Side-chain replacements in a minibinder against a PUA-domain protein

The target is a conserved protein from Conexivisphaera calida with a predicted RNA-binding PUA domain. Its sequence, which may cover only one domain, is: MTPLAELDSEGFAVVVTREGMMLVGIPEENIYVPVLTDADAIASIKGQVVVDEGAVRHVVNGANVMRPGIKEYTDFEAGDIVVVKEGMYGKPIAVGVALMPSRELASMSKGAVVRNVHHLRDGAWELLHDEDAKRLISKLVK

The site combines an exposed strand near the target's N-terminus with helices and loops near its C-terminus, where hydrophobic and charged side chains lie close together. The starting binder has 84 residues: QPLPTAEEMKARVRAVLEAQPNIVSISNMTASAVETDDIVQYIIEYEITKRVYEGEGDLFEPPSPTGVLRSSRIRLRLFIEKPR

Predicted complex (target, then binder):
């Protein structure tokens, strides 16, 4: 259960597990999601929403995913990890947590659906662009 | 080999960070260590300023050629197992 490393900053925490998986989260709430650069982990997430062009800019600035901006979605339950994708190329732009089950979306006209935990251009994403956090940490412990 | 002291770990963290090409400065760096029977936890805190090219994080806009500076306060914790 002890991680290999943990990095905290205002607005994010990054954890490296002893198995080498990188997670981004909110430690106070014990919420953690895979990092966007881990393509295999992102691809394995079953919960998905596709957002319209207008919503993309808000999401990459940290906004939660709102019902009106969702064009498509898969099945998910409240508390599930959900990948947020843009509609043109299907590219993941954020990872978050479902605030309600997907079955409620058909009758919903407004309100937040996915809590944005980790998005492109957040502090954790910028850390990953400098170097793989796993590789950086391994340099520190030798 | 013996594990580093907190001051030695601080120096290692600074060296690794300063080797990164986009790092502008590191300041107010502190280090401490908390030891249990099996693990030493190093706690390294610092302020870091990086040059960031905003376009690299934006799906639809090209990178800024000059980049912008961003600063953060970081707490890094390393959980290192003691040798047997």
């Amino acid at each position: 259960m002890t991680p290999l490393a943990e990095l905290d900053s205002e607005g994010f925490a990054v954890v490296v597990t002893r198995e080498g998986m990188m997670l981004v989260g909110i430690p106070e709430e014990n919420i953690y999601v895979p990092v966007l650069t881990d393509a295999d982990a992102i691809a394995s997430i079953k919960g998905q929403v596709v957002v319209d062009e207008g919503a993309v800019r808000h999401v990459v600035n940290g906004a939660n995913v709102m019902r009106p901006g969702i064009k498509e979605y898969t099945d998910f339950e409240a508390g599930d990890i959900v990948v947020v994708k843009e509609g043109m190329y299907g590219k993941p732009i954020a990872v978050g947590v479902a605030l309600m089950p997907s079955r409620e979306l058909a009758s919903m006209s407004k309100g937040a659906v996915v809590r944005n935990v980790h998005h492109l251009r957040d502090g954790a994403w910028e850390l990953l662009h400098d170097e793989d956090a796993k590789r950086l940490i391994s340099k520190l412990v030798k | 080999q013996p594990l580093p002291t907190a001051e030695e770990m601080k120096a290692r963290v600074r060296a690794v960070l300063e080797a990164q090409p986009n790092i502008v400065s590191i300041s107010n760096m502190t280090a401490s260590a908390v030891e249990t029977d099996d693990i030493v936890q190093y706690i390294i805190e610092y302020e870091i300023t990086k040059r960031v090219y905003e376009g690299e994080g934006d799906l639809f806009e090209p990178p800024s050629p000059t980049g912008v500076l961003r600063s953060s306060r970081i707490r890094l914790r390393l959980f290192i197992e003691k040798p047997r």

All complexes described here are computed models, and the binding outcomes are predictions drawn from them, not measurements.

At the start, the binder's fourth strand pairs through backbone hydrogen bonds with target Leu4, Glu6 and Asp8, and its first helix rests against target Leu136, Lys139 and Leu140. Each step makes one replacement in the working design, the best sequence so far, and is judged against it. Only improvements are carried forward.

With E81Q introduced in the fourth strand, the predicted affinity falls sharply. Binder Glu81 forms a salt bridge with target Arg18, whereas glutamine only grazes that residue. The two side chains are nearly the same size, so the loss of negative charge is the likely cause.

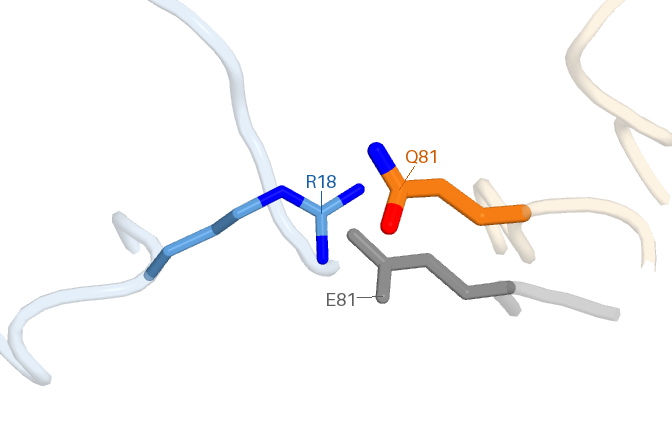
E81Q beside target Arg18, with the old side chain in gray, the new one in orange and the target in blue. The close-ups each come from a single predicted structure, whose polar contacts are dashed; some don't hold up in repeat predictions, and the text doesn't count them.

If R75A is made in the same strand, the binder is expected to bind worse. Alanine keeps the backbone hydrogen bond to target Asp8 but gives up the arginine's packing and salt bridge with it. The side chain apparently adds to the strand pairing, although this step cannot separate length from charge.

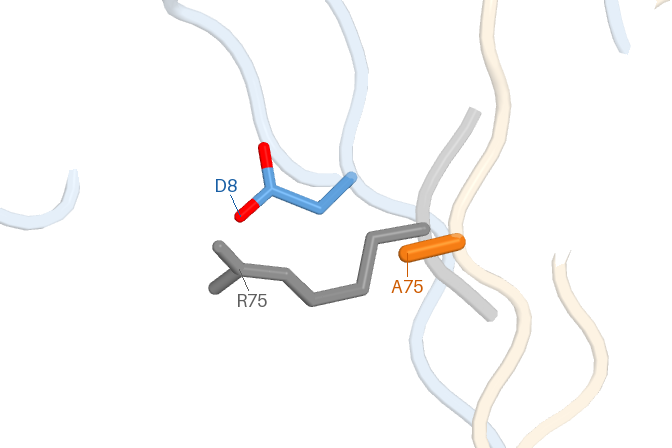
R75A beside target Asp8.

Computed against the working design, E81R is strongly negative for binding. No reliable placement of the binder emerges, so its new contacts are unknown. A positive side chain replaces the glutamate that pairs with target Arg18, which plausibly turns attraction into repulsion.

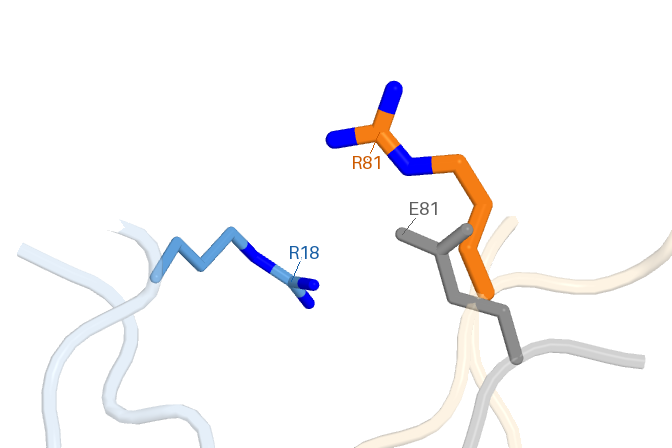
E81R with target Arg18.

The predicted effect of G57Y, in a binder loop, is neutral. Glycine makes only glancing contact with target Arg121 and Trp125, while tyrosine lies against Arg121. The added contact brings no evident benefit, and the glycine stays.

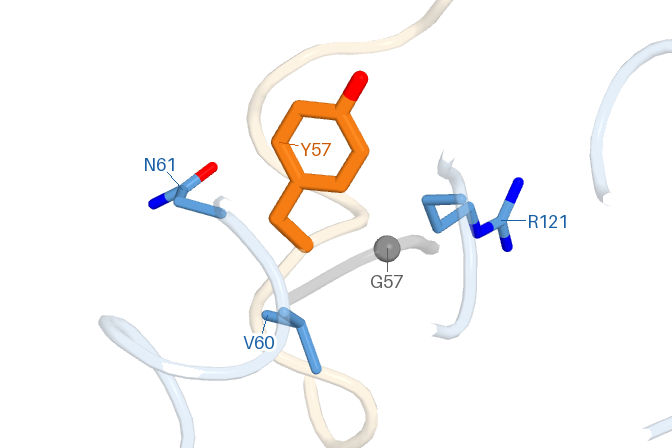
G57Y near target Val60, Asn61 and Arg121, with the old binder superimposed on the new pose.

With L76K in the fourth strand, the binder's modelled hold on the target loosens greatly. Binder Leu76 rests against target Leu7, and the lysine variant cannot be positioned with confidence. A likely reason is the cost of taking a charged group out of water and into hydrophobic surroundings.

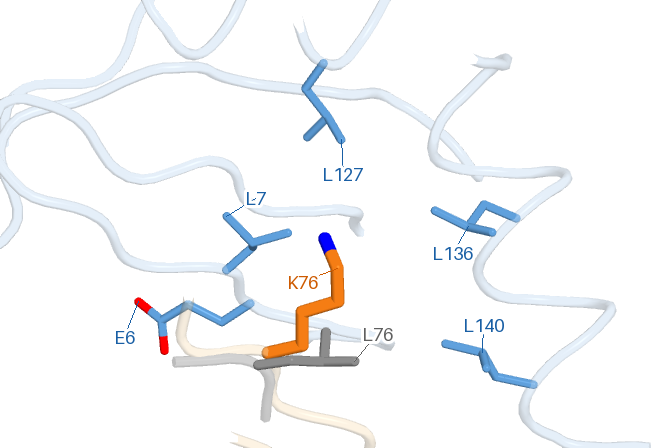
L76K overlaid on the earlier pose, with target Glu6, Leu7, Leu127, Leu136 and Leu140.

With I80L installed further along that strand, the design is predicted to be an equivalent binder. Isoleucine contacts target Val141, while leucine loses that contact and just brushes target Arg18. The Val141 contact therefore seems dispensable. The starting sequence remains the working design.

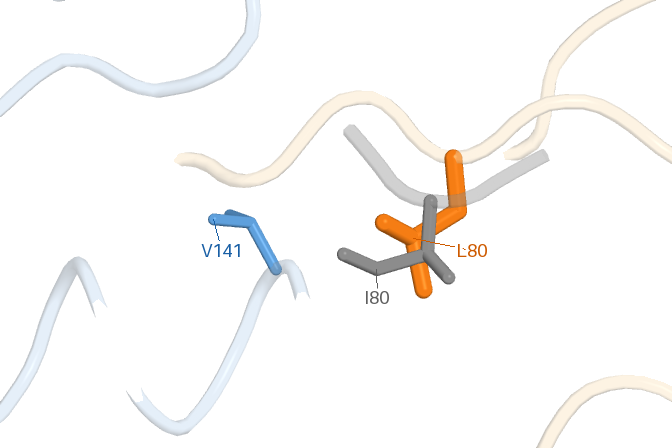
I80L beside target Val141.

With E54Y introduced in a binder loop, the predicted affinity rises. Glutamate scarcely reaches target Arg121, but tyrosine lies against target Arg121 and Trp125 and hydrogen bonds to target Glu126. A ring tipped with a hydroxyl appears to suit this mix of broad side chains and polar groups. Elsewhere, binder Lys50 gains a hydrogen bond to the backbone of target Leu127, and binder Gln20 meets target Leu136. E54Y enters the working design.

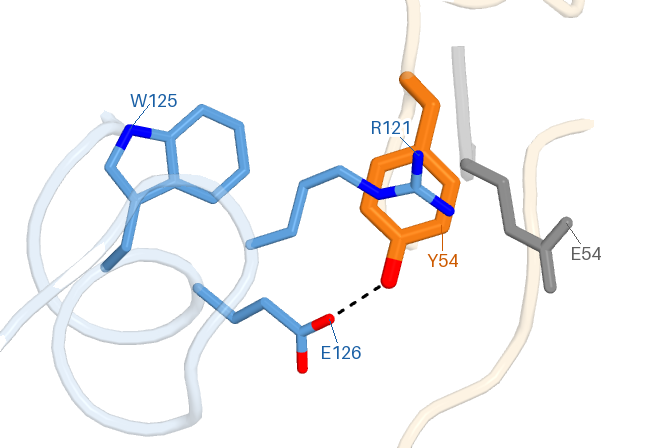
E54Y with target Arg121, Trp125 and Glu126.

If T36D is made, the binder is expected to bind equally well. Neither threonine nor aspartate at this loop position keeps a consistent contact with the target, which fits the outcome. A salt bridge appears between binder Lys50 and target Asp130 without any net advantage.

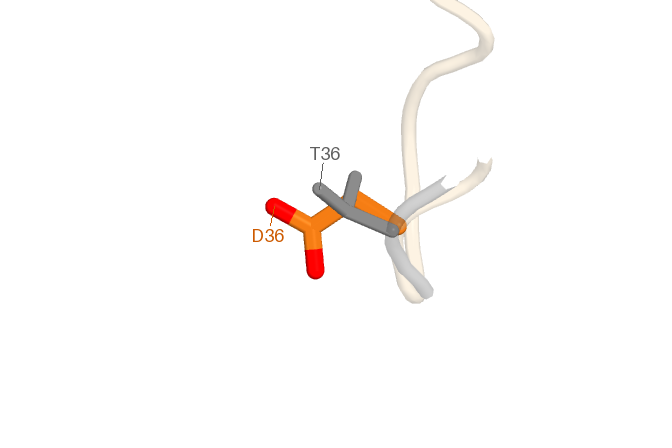
T36D, with no target residue near enough to be drawn.

Computed against the working design, E61A is flat for binding. Binder Glu61, in a loop, forms a salt bridge with target Arg121 at this stage, and alanine has no lasting contact. The bridge seems to contribute little, as is common when water competes for both charges.

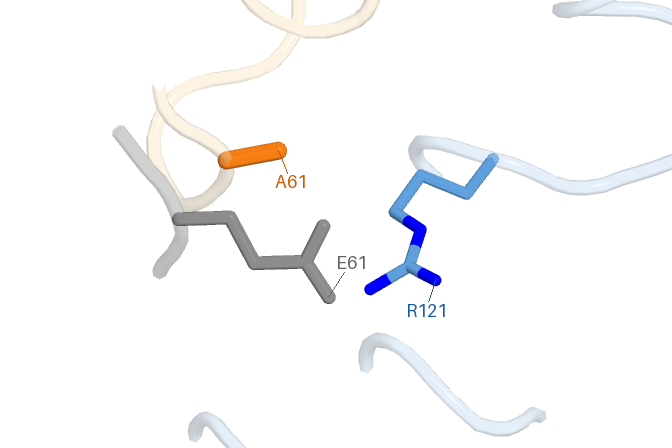
E61A beside target Arg121.

The predicted effect of V13I, in the first helix, is a large reduction in binding. Both side chains touch target Leu140, so the local contact does not explain the result. Elsewhere, binder Tyr54 loses its packing against target Trp125, and binder Gln20 parts from target Leu136. The extra methyl group may shift the helix in a place with little spare room.

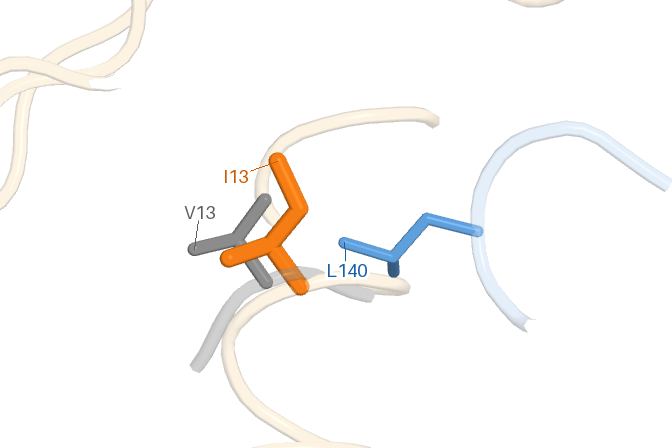
V13I beside target Leu140.

With L76F, the binder's modelled hold on the target is unchanged. Phenylalanine keeps the contact with target Leu7 and extends to target Leu136 and Leu140, but binder Gln20 and Val16 lose their respective contacts with those residues. The ring may simply redistribute the packing. Together with L76K, this suggests that hydrophobic character matters more here than exact size.

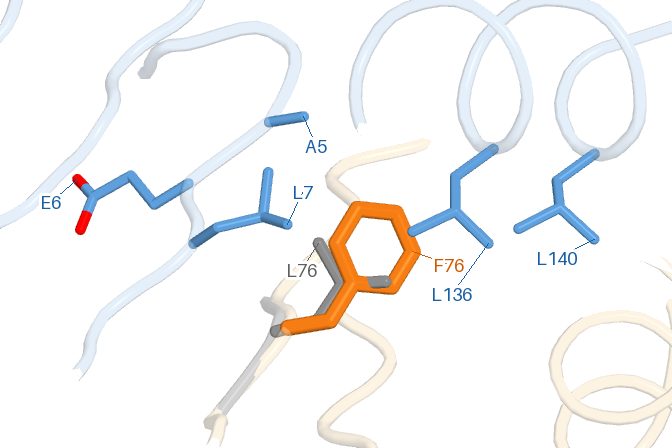
L76F among target Ala5, Glu6, Leu7, Leu136 and Leu140.

With I74L installed in the fourth strand, the design is predicted to be an inferior binder. Leucine settles against target Leu7 and Ser9, which isoleucine only skims. However, binder Lys50 loses its hydrogen bond to the backbone of target Leu127, and binder Tyr54 its packing against target Arg121. Isoleucine branches close to the backbone, a shape that favors strands, and may support the surrounding interface better.

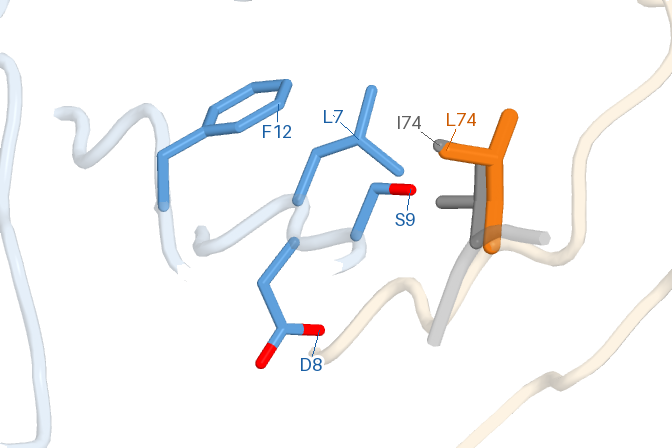
I74L with target Leu7, Asp8, Ser9 and Phe12.

With Y54H introduced, the predicted affinity holds steady. Histidine leans on target Glu126 but lacks tyrosine's hydrogen bond to it and the packing against target Arg121 and Trp125. Those particular contacts thus seem unnecessary, and the earlier gain may reflect either adding a ring or removing a negative charge near target Glu126. Tyrosine is retained.

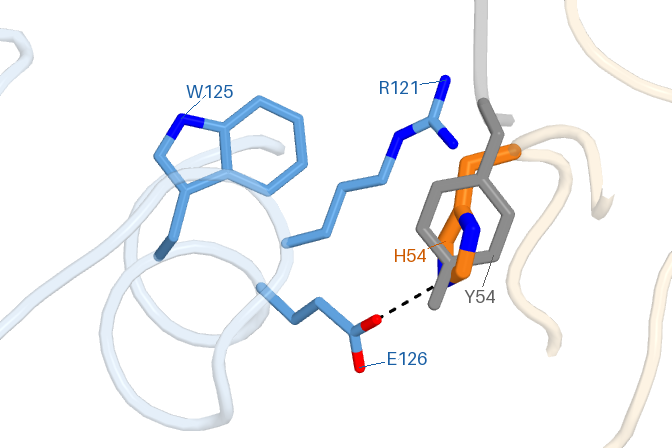
Y54H with target Arg121, Trp125 and Glu126.

If V52N is made in the third strand, the binder is expected to bind about as well as before. Valine and asparagine both make only marginal contact with target Glu126 and His129, which probably leaves the change in polarity little to act on.

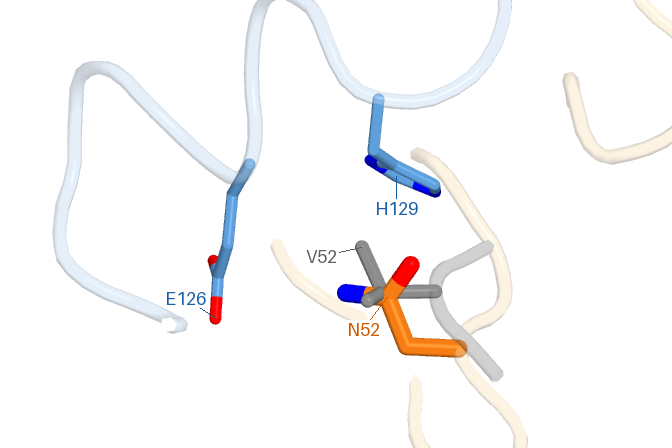
V52N near target Glu126 and His129.

Computed against the working design, R75M is flat for binding. In this background, binder Arg75 holds target Asp8 only through a backbone hydrogen bond, which methionine preserves. The contrast with R75A could mean that a long side chain suffices without a charge, but the two replacements are made in different working designs.

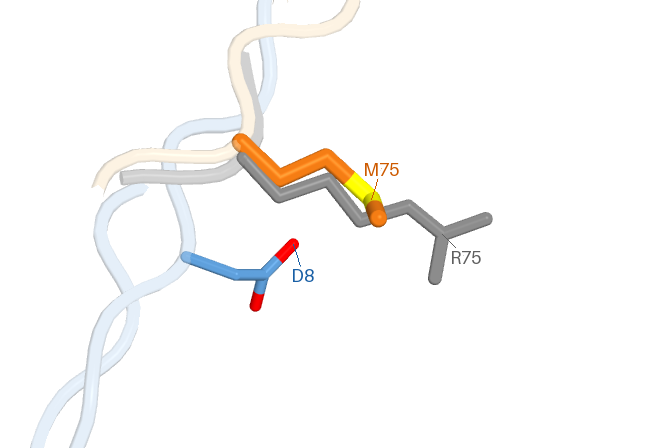
R75M beside target Asp8.

The predicted effect of E81G on binding is a reduction. Binder Glu81 is only in slight contact with target Arg18 in the current model, and glycine has no persistent partner, so direct contacts explain little. Still, glutamine, arginine and glycine all do worse than glutamate, which points to a preference for negative charge near this target arginine.

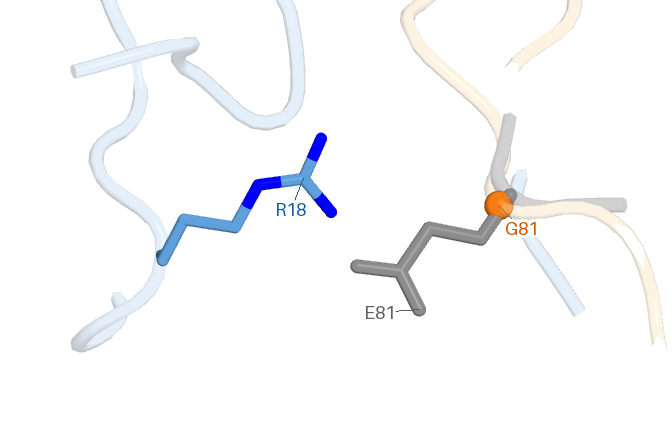
E81G with target Arg18.

With Q20N, in the loop after the first helix, the binder's modelled hold on the target tightens. Glutamine rests against target Leu136, whereas asparagine hydrogen bonds to target Asp130 and Asp132 and sits against the latter. The shorter amide seems better placed for this acidic stretch. It may also let the helix settle, since binder Met9 now reaches target Leu140 and binder Val16 meets target Arg135 and Lys139. Q20N joins E54Y in the working design.

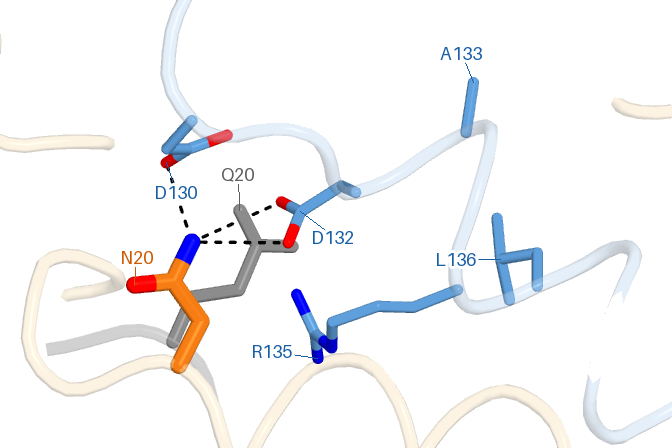
Q20N with target Asp130, Asp132, Ala133, Arg135 and Leu136.

With S72F installed in the fourth strand, the design is predicted to be a superior binder. Serine hardly contacts target Ser9, while phenylalanine fits against target Phe12, Gly123, Glu126 and Leu127. The ring probably fills a largely nonpolar hollow between the target's strand and helix, where the glycine leaves room. Binder Asn20 also exchanges its hydrogen bond to target Asp132 for one to target Glu131. S72F is carried forward.

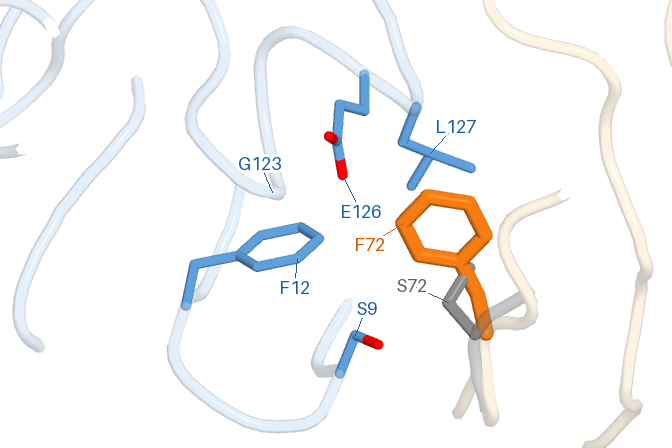
S72F among target Ser9, Phe12, Gly123, Glu126 and Leu127.

With I74Y introduced, the predicted affinity falls steeply. Tyrosine keeps isoleucine's current contacts with target Leu7 and Leu127 and adds target Ser9, but binder Lys50 again loses its hydrogen bond to the backbone of target Leu127. As with I74L, added local contact accompanies a poorer result, suggesting that isoleucine's shape is what suits this position.

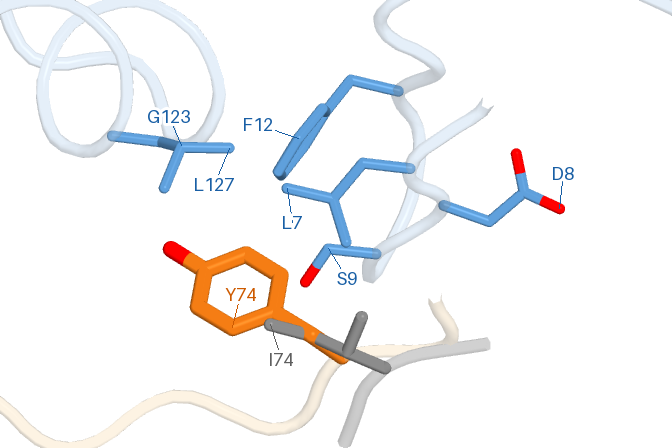
I74Y among target Leu7, Asp8, Ser9, Phe12, Gly123 and Leu127.

The best design overall carries Q20N, E54Y and S72F. It is predicted to bind far better than the starting binder, and its interface is modelled with confidence. Its sequence is: QPLPTAEEMKARVRAVLEANPNIVSISNMTASAVETDDIVQYIIEYEITKRVYYGEGDLFEPPSPTGVLRSFRIRLRLFIEKPR

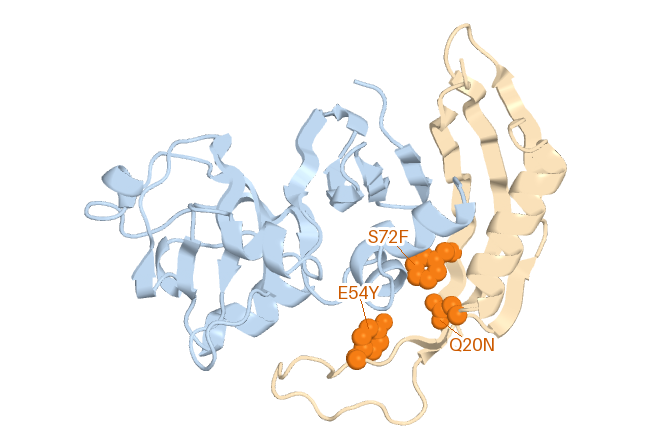
The final complex, with the target in pale blue, the binder in pale orange and the side chains changed by Q20N, E54Y and S72F as orange spheres.

The predictions favor a binder that pairs its fourth strand with target Leu4, Glu6 and Asp8 and lays nonpolar helix residues against target Leu136 and Leu140. Along that binder strand, they favor phenylalanine at 72 beside target Phe12 and Leu127, isoleucine at 74, a hydrophobic leucine or phenylalanine at 76, and glutamate at 81 facing target Arg18. Binder position 75 accepts a long side chain, either arginine or methionine. In the binder's loops, they favor a short amide at 20 for the acidic stretch around target Asp130, and a polar ring, tyrosine or histidine, at 54 near target Glu126.

The replacements tried at binder positions 36, 52, 57, 61 and 80 make little predicted difference. The models argue against removing or reversing the charge at 81, placing lysine at 76, trimming 75 to alanine, enlarging valine to isoleucine at 13, and substituting leucine or tyrosine at 74, even though both add local contact with the target.